# Interface edits in a minibinder against peptide-methionine (R)-S-oxide reductase

Target, peptide-methionine (R)-S-oxide reductase: MKQKINRSEEEWKKLLTPEQYAILREKKTEIPFTGELLRNDRPGVYSCGACGQEIFSSKNKFDSSSGWPSFYEVISNDRVELVIDDSYFMKRIEIQCSNCGSHLGHVFDDGPQSTGKRYCINSASLGFTEGSEKEKEKKNDK

Starting minibinder: MSKEKLLKLIEELVKYIAQFDPEGADKVAEALVKEVIENPDELTLEDLFKMVVRQFKKEGYSINMEEMADWALQRIEEKYKASQ

Backbone model:
């Protein structure tokens, strides 16, 4: 049985910026090519911006030239929920965080041959924690 | 507005988005929303959504055509709701 955070929308509004709330909770799509993480090439882990669950590894990020961060694989399939989305008379598969239900983006079958998948994710729906660079920061080791 | 002009505006919307010009896209979206509001018997919001999706598919711009369409349609919907 999956654990899920049980938090009211009023609490989410206090925890999230207005932009994060609009995207993560109201399912809005961020303006293409504006996301802070779009061109991030640092090694590390991308987490759900609402609850902090780890979703994607930088090792699986690729440049799709699409205007949004793209990944060809999740860290584990249990980190996301796949939901049919037929809004706007388009049929797509929505990606939600499995822990808190927040909207992350959509997945498509036009990705790289390694998985065939392209997870098209709003930059503003993600947090990022550097991996190996975090171990080296501010330690002044020789 | 005429059907020919309407289709031209929708083509312009799609091109502005494909060229990464959100200000141009917003201006065209405002014009399209005005037409829906002023002429609801001739053009519904649902009709407009379908026409925009069809235009994105027709142009075949990128592997992310659906997400670009989604962004455009969300902007149209937001402007429509704000005018009500």
């Amino acid at each position: 049985m999956k654990q899920k955070i049980n938090r009211s929308e009023e609490e989410w509004k206090k925890l999230l910026t207005p932009e994060q709330y609009a995207i993560l909770r109201e399912k809005k799509t961020e303006i293409p090519f504006t996301g802070e993480l779009l061109r991030n090439d640092r090694p590390g882990v991308y987490s759900c911006g609402a609850c902090g669950q780890e979703i994607f590894s930088s090792k699986n990020k690729f440049d799709s030239s699409s205007g949004w961060p793209s990944f060809y694989e999740v860290i584990s399939n249990d980190r996301v929920e796949l939901v049919i989305d037929d809004s706007y008379f388009m049929k797509r598969i929505e990606i939600q965080c499995s822990n808190c239900g927040s909207h992350l983006g959509h997945v498509f079958d036009d990705g790289p041959q390694s998985t065939g998948k392209r997870y098209c994710i709003n930059s503003a729906s993600l947090g990022f924690t550097e991996g190996s660079e975090k171990e080296k920061e501010k330690k002044n080791d020789k | 507005m005429s059907k020919e002009k309407l289709l031209k505006l929708i083509e312009e919307l799609v091109k502005y988005i494909a060229q990464f010009d959100p200000e141009g896209a917003d201006k065209v979206a405002e014009a399209l929303v005005k037409e829906v509001i002023e002429n609801p018997d001739e053009l519904t919001l649902e009709d407009l959504f379908k026409m925009v999706v069809r235009q994105f598919k027709k142009e075949g711009y990128s592997i992310n055509m659906e997400e670009m369409a989604d962004w455009a349609l969300q902007r149209i919907e937001e402007k429509y709701k704000a005018s009500q």

All structures and binding outcomes described here are computed predictions rather than measurements.

## Helix 4 beside target T29 and R92

The first candidate, M68->F + D70->W + Q74->D in binder helix 4, is far less likely to bind than the starting design, by the model. Originally, binder M68 lies against target W68, binder D70 forms a salt bridge with target R92, and both D70 and Q74 hydrogen-bond to target T29. The candidate cannot be placed reliably, so its contacts are unknown. A bulky tryptophan may fit this polar site poorly, but the edits cannot be judged separately. The starting design remains the parent sequence, the one on which further edits are made.

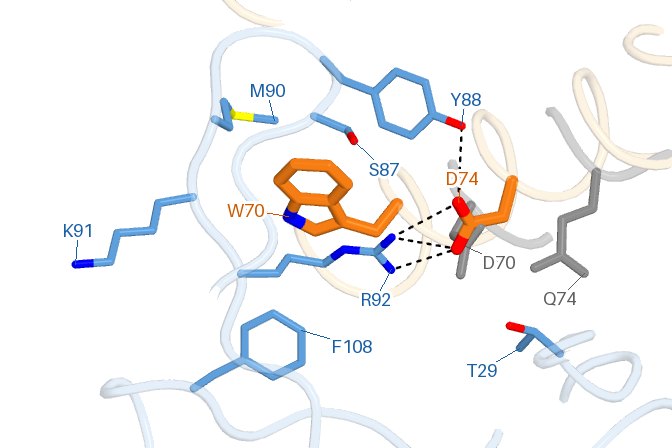
D70->W and Q74->D near target T29, Y88 and R92, with old side chains gray, new ones orange and target residues blue. Dashes in these pictures mark polar contacts in a single prediction; the text counts only contacts that most of the models share.

With N64->Q + D70->H, in the same helix, the modelled interface improves. Binder N64 hydrogen-bonds to target R118 and the S66 backbone, whereas the longer Q64 reaches the backbone of target S64 and bonds through its own backbone to target D110. Binder H70 keeps the bond to target T29 and replaces the salt bridge to target R92 with a hydrogen bond, suggesting that a negative charge is dispensable here. Binder P22 and M68 also gain contact with target P32. Either edit could be responsible, and both enter the parent sequence.

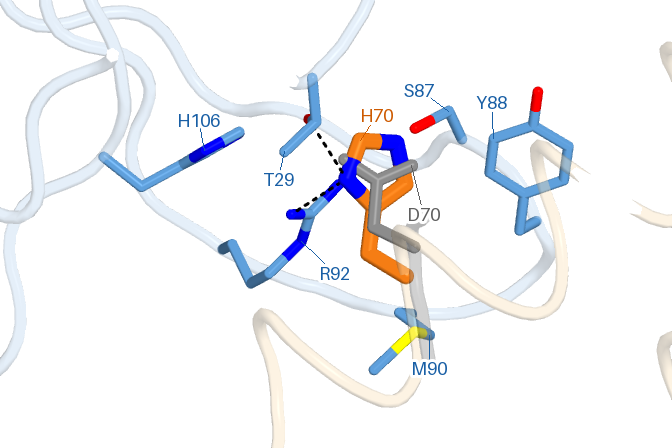
D70->H among target T29, Y88, R92 and H106.

## Helices 3 and 4 along the target loops

E46->K, in helix 3, leaves predicted binding about the same and is not kept. Glutamate and lysine both rest against target F89. The indifference to charge reversal suggests that this contact uses the aliphatic stem the two side chains share.

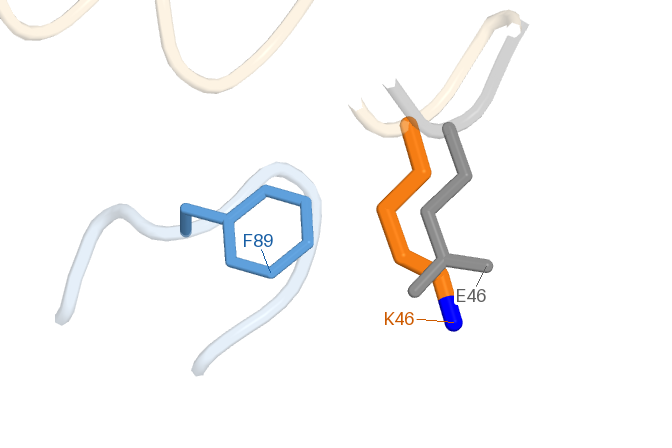
E46->K beside target F89.

K50->S + Q74->N + E78->V, spanning helices 3 and 4, is predicted to destabilize the complex severely. Serine retains little of the lysine's contact with target F89, and valine loses the glutamate's marginal contact with target K28. Binder Q74 reaches target K28 and the T29 backbone, while the shorter N74 bonds to target Y88 instead. Binder H70 also loses its bond to T29. Release of that target loop is a plausible cause, though no edit is isolated, and the parent sequence stands.

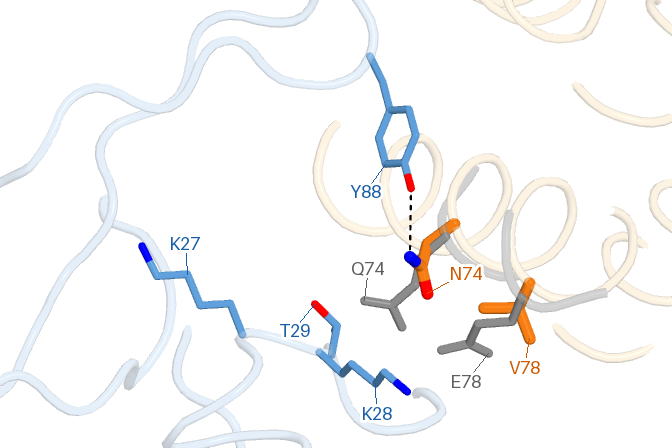
Q74->N and E78->V with target K27, K28, T29 and Y88.

The modelled interface deteriorates with I63->L + M68->G + L73->M, all in helix 4. Binder L63 gains a backbone hydrogen bond to target R118 but loses the isoleucine's contact with target F108. Glycine removes the side chain that covers target P32 and W68, and its flexibility may also weaken the helix. Binder M73 meets target Y88 and M90 as leucine does. None of these edits is carried forward.

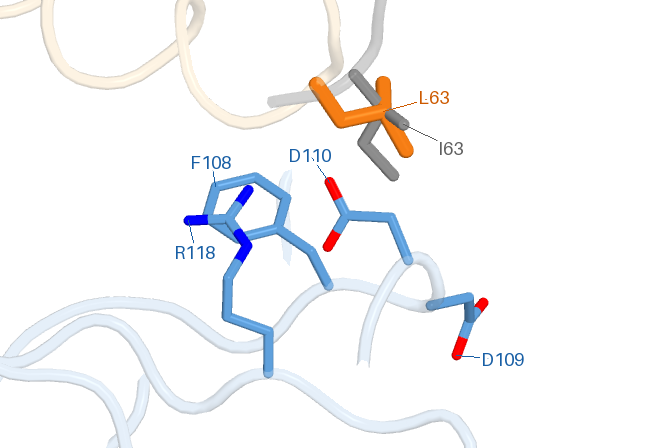
I63->L near target F108, D109, D110 and R118.

V53->R, in helix 3, makes the design much less likely to bind, by the model, and is dropped. The valine only grazes target Y88, F89 and M90, and the candidate has no dependable bound arrangement. Such light contacts do not explain so large an effect; possibly a long, charged side chain cannot be accommodated beside this hydrophobic loop.

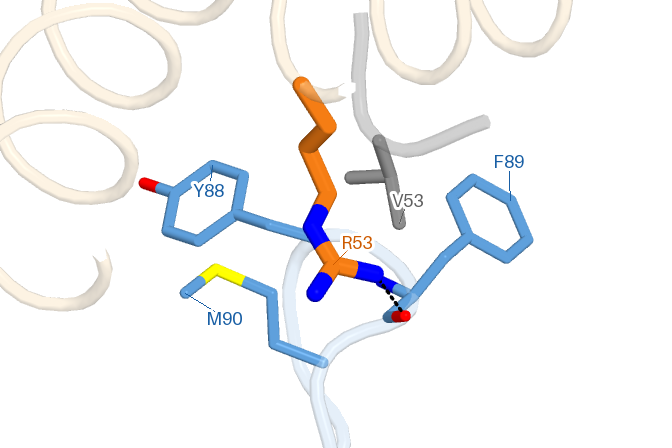
V53->R facing target Y88, F89 and M90.

E77->I, toward the end of helix 4, is predicted to destabilize the complex greatly. The glutamate lies against target Y88 and hydrogen-bonds to it, while the candidate's position on the target is uncertain. An isoleucine side chain cannot make that bond, which suggests that the tyrosine needs a suitably placed polar partner. The parent sequence keeps E77.

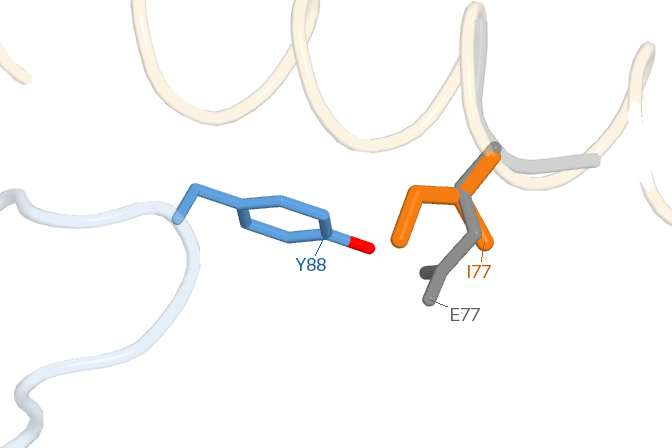
E77->I beside target Y88, with the candidate laid onto the parent's pose.

## Around target F33 and Y88

For F20->M + E77->Y, the modelled interface deteriorates sharply. In the parent sequence, loop residue F20 touches target F33 and E77 bonds to target Y88; no reliable contacts can be assigned to their replacements. Tyrosine can form hydrogen bonds, but differs from glutamate in shape and charge. Losing E77 could account for the result, as with E77->I, so little can be inferred about position 20. Both edits are discarded.

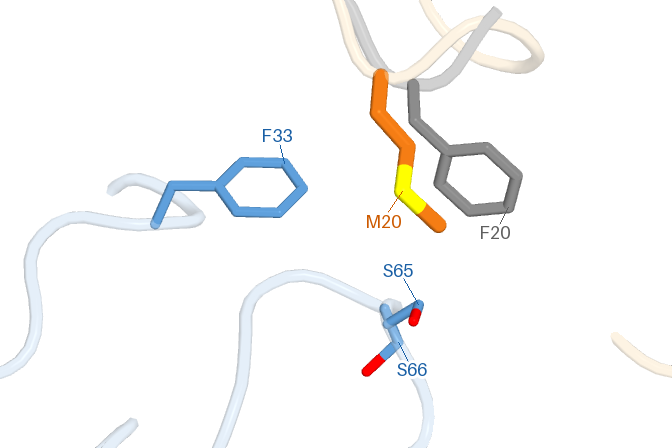
F20->M near target F33, S65 and S66, with the candidate laid onto the parent's pose.

The helix 4 candidate H70->Y + A72->V is about as likely to bind as the parent sequence, by the model, and is not adopted. Binder Y70 sits against target T29, Y88 and R92 without the histidine's hydrogen bonds, so packing by the larger ring may compensate for them. Neither alanine nor valine at binder position 72 touches the target consistently.

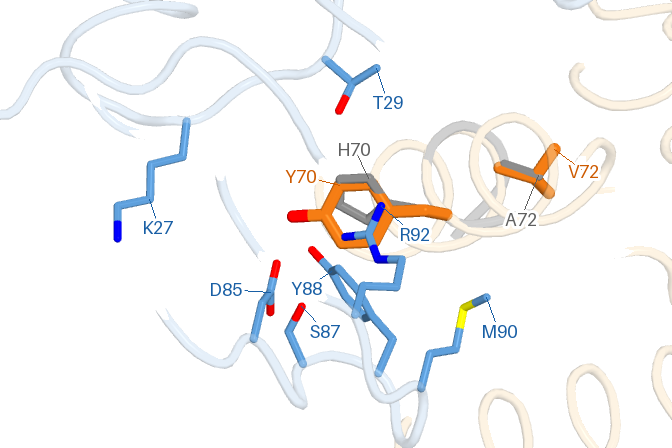
H70->Y and A72->V with target T29, Y88, M90 and R92.

A large predicted destabilization follows F20->L + L73->M + Q74->E. The original residues contact target F33, target Y88 and M90, and target K28, T29 and Y88, respectively, but the candidate finds no trustworthy placement. Glutamate lacks the amide with which glutamine can donate a hydrogen bond to the target backbone. That reading fits the other candidates altered at Q74, although each has accompanying edits. The parent sequence is unchanged.

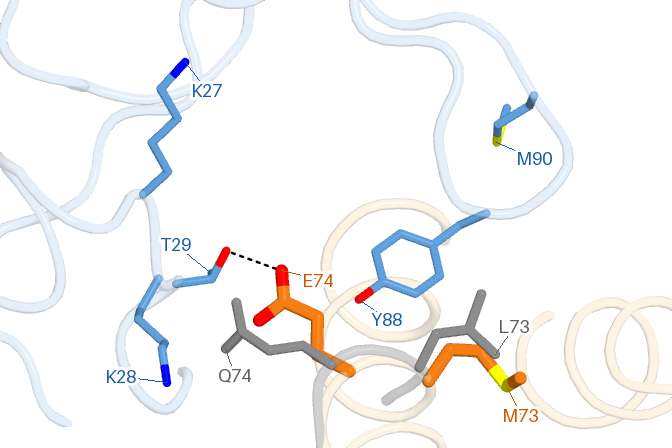
Q74->E and L73->M near target K28, T29, Y88 and M90.

L73->V alone leaves the binder far less likely to bind, by the model, and is rejected. The leucine extends from helix 4 to target Y88 and M90; with valine, the binding mode is unresolved. Valine is shorter and branches close to the backbone, so it may both fall short of this surface and suit the helix less well.

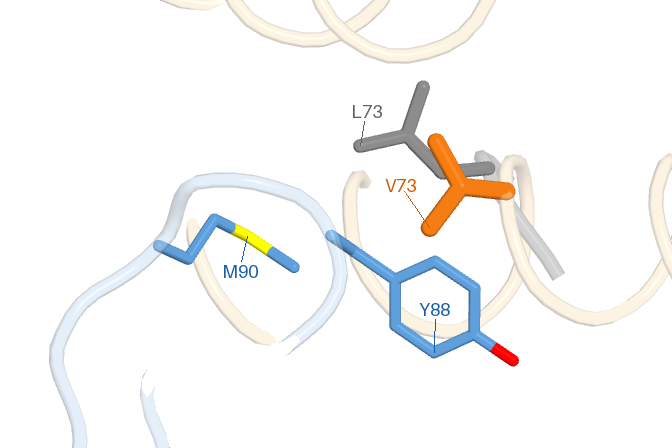
L73->V beside target Y88 and M90.

## Around target F108, R118 and M90

I63->Q, at the start of helix 4, is predicted to stabilize the complex. Glutamine preserves the isoleucine's contacts with target F108 and D110 and adds a hydrogen bond to the backbone of target D109. Its own backbone bonds to target R118, and binder E66 gains contact with target F108. The site appears to suit a side chain that packs along its length and ends in a polar group. Q63 joins the parent sequence.

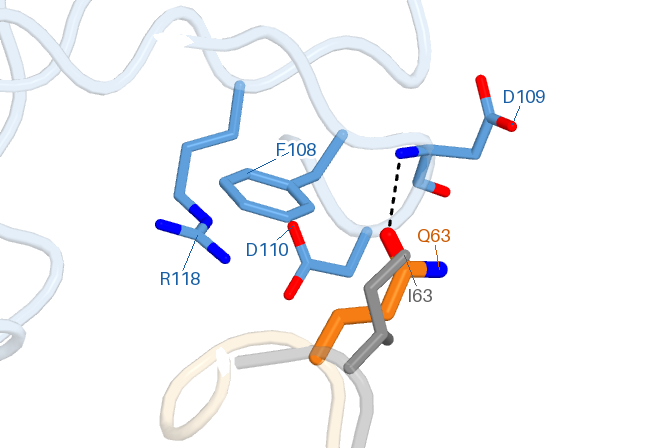
I63->Q among target F108, D109, D110 and R118.

The modelled interface holds level with D41->E + F56->Y, and neither edit is retained. Binder loop position 41 has no lasting target contact in either form. In helix 3, Y56 brushes target M90, which F56 does not steadily reach. M90 also exchanges contact with binder A69 for contact with H70, to no evident net effect.

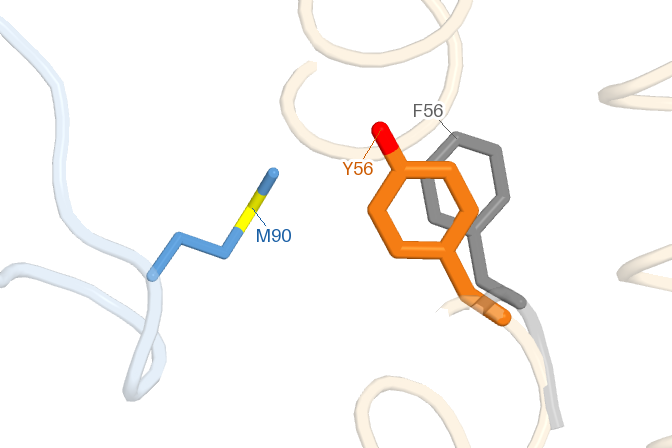
F56->Y near target M90.

With F49->V + Q63->H + E66->R, the modelled interface deteriorates greatly. In helix 3, the smaller V49 keeps target F89 but loses target Y88. Binder H63 retains the glutamine's packing without its hydrogen bonds, and R66 gives up the glutamate's contacts with target M90 and F108, perhaps repelled by nearby target R92. Binder E67 also separates from target H106. The losses are too widespread to assign to one edit, and the candidate is set aside.

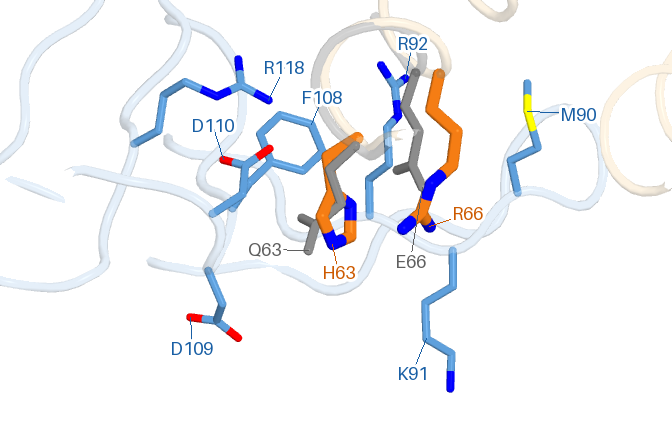
Q63->H and E66->R with target M90, R92, F108, D109 and R118.

F20->G + E38->A + A69->L makes the design more likely to bind, by the model. In the binder loop, glycine surrenders most of the contact with target F33, while position 38 in helix 2 has no steady target contact before or after. In helix 4, L69 meets target M90 as alanine does, but offers more hydrophobic surface. Binder Q74 gains a hydrogen bond to target T29, and binder E78 a salt bridge to target K28. Fuller packing against M90 is one possible explanation, though no edit is tested alone. All three pass into the parent sequence.

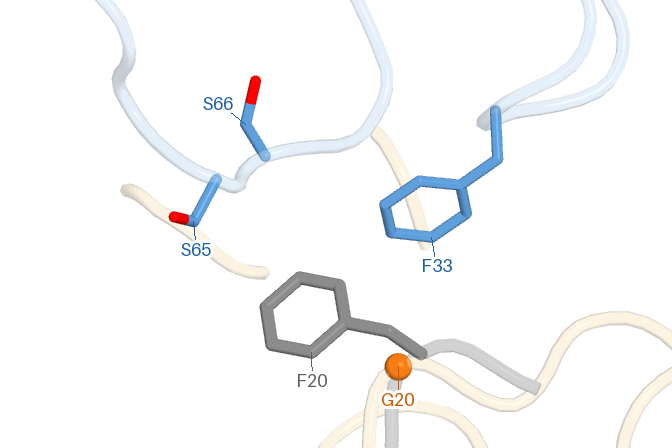
F20->G near target F33, S65 and S66.

## The target strands and the binder's scaffold

E67->P, in helix 4, is predicted to leave the stability of the complex essentially unchanged. The glutamate forms a salt bridge with target R92 and a hydrogen bond with target H106. Proline loses both, but stays against target W68 and C120 and adds target F108. Nonpolar packing may offset the polar losses, and proline is often tolerated near the start of a helix. The parent sequence retains E67.

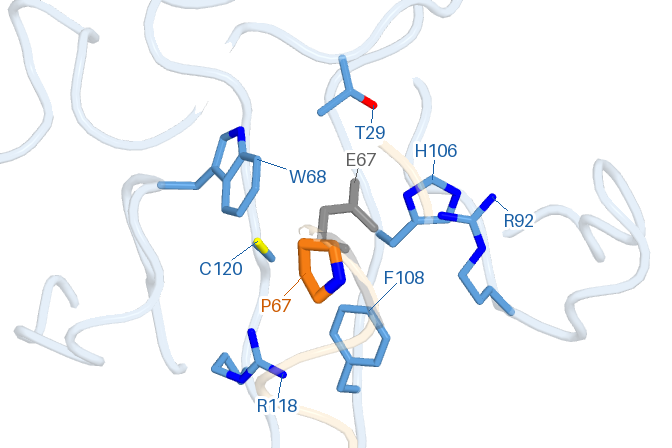
E67->P among target W68, R92, H106, F108 and C120.

By the model, E46->F + E66->L is less likely to bind, and it is not carried forward. Binder position 46 still contacts target F89. Binder L66 keeps target F108 but exchanges target M90 for R92, and binder Q74 loses a hydrogen bond to target T29. As with E66->R, removing a negative charge near R92 may be unfavorable, although a contribution from F46 cannot be excluded.

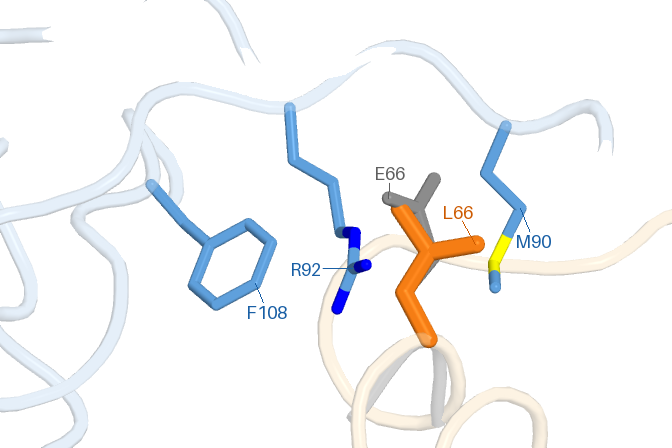
E66->L beside target M90, R92 and F108.

V14->L, in helix 1, makes no appreciable difference to the modelled interface and is not kept. Neither side chain engages the target steadily, which fits a conservative change within the scaffold. Binder W71 picks up contact with target W68 without apparent benefit.

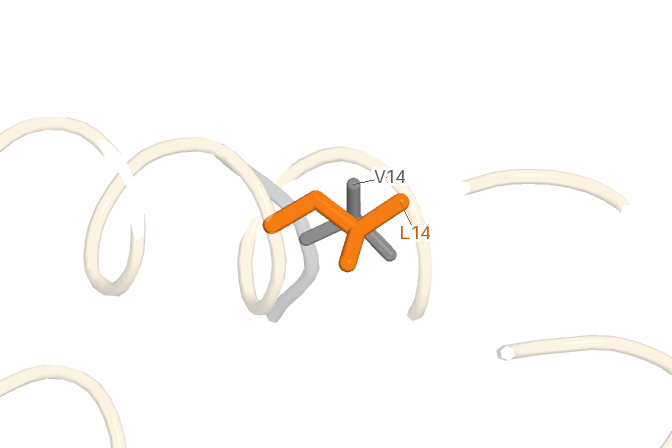
V14->L, with no target residue close enough to be drawn.

## The whole interface

The best design overall carries F20->G + E38->A + I63->Q + N64->Q + A69->L + D70->H. By the model it is far more likely to bind than the starting design, and its interface is predicted with confidence.

Final sequence: MSKEKLLKLIEELVKYIAQGDPEGADKVAEALVKEVIANPDELTLEDLFKMVVRQFKKEGYSQQMEEMLHWALQRIEEKYKASQ

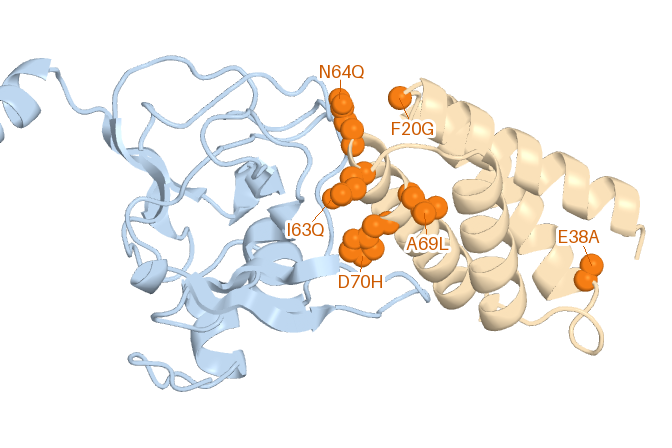
The final complex, with the target pale blue, the binder pale orange and side chains that differ from the start as orange spheres.

The predictions favor an interface carried by binder helix 4, with polar side chains at both ends. At its start, Q63 lies against target F108 and bonds to the target D109 backbone; this is the only gain traced to a single edit. Binder Q64 reaches the target S64 backbone. At the other end, the favored residues are a long amide, Q74, for the target loop from K27 to T29, and a glutamate, E77, for target Y88, while binder E78 pairs with target K28.

Between these ends, the favored design sets L69 and L73 against target M90 and Y88, supported from helix 3 by F49 and K50 at target F89. Binder M68 and W71 cover target P32 and its surroundings. Near target R92, binder position 70 accepts histidine or tyrosine and position 67 glutamate or proline, so not every modelled polar bond is essential. Glutamate appears preferable at 66. Position 46 tolerates either charge, and the ring at 20 is dispensable, at least alongside A38 and L69.

The predictions argue most directly against arginine at binder position 53, valine at 73 and isoleucine at 77. Replacing Q74, E66 or M68 is also disfavored, although that evidence comes only from combined edits.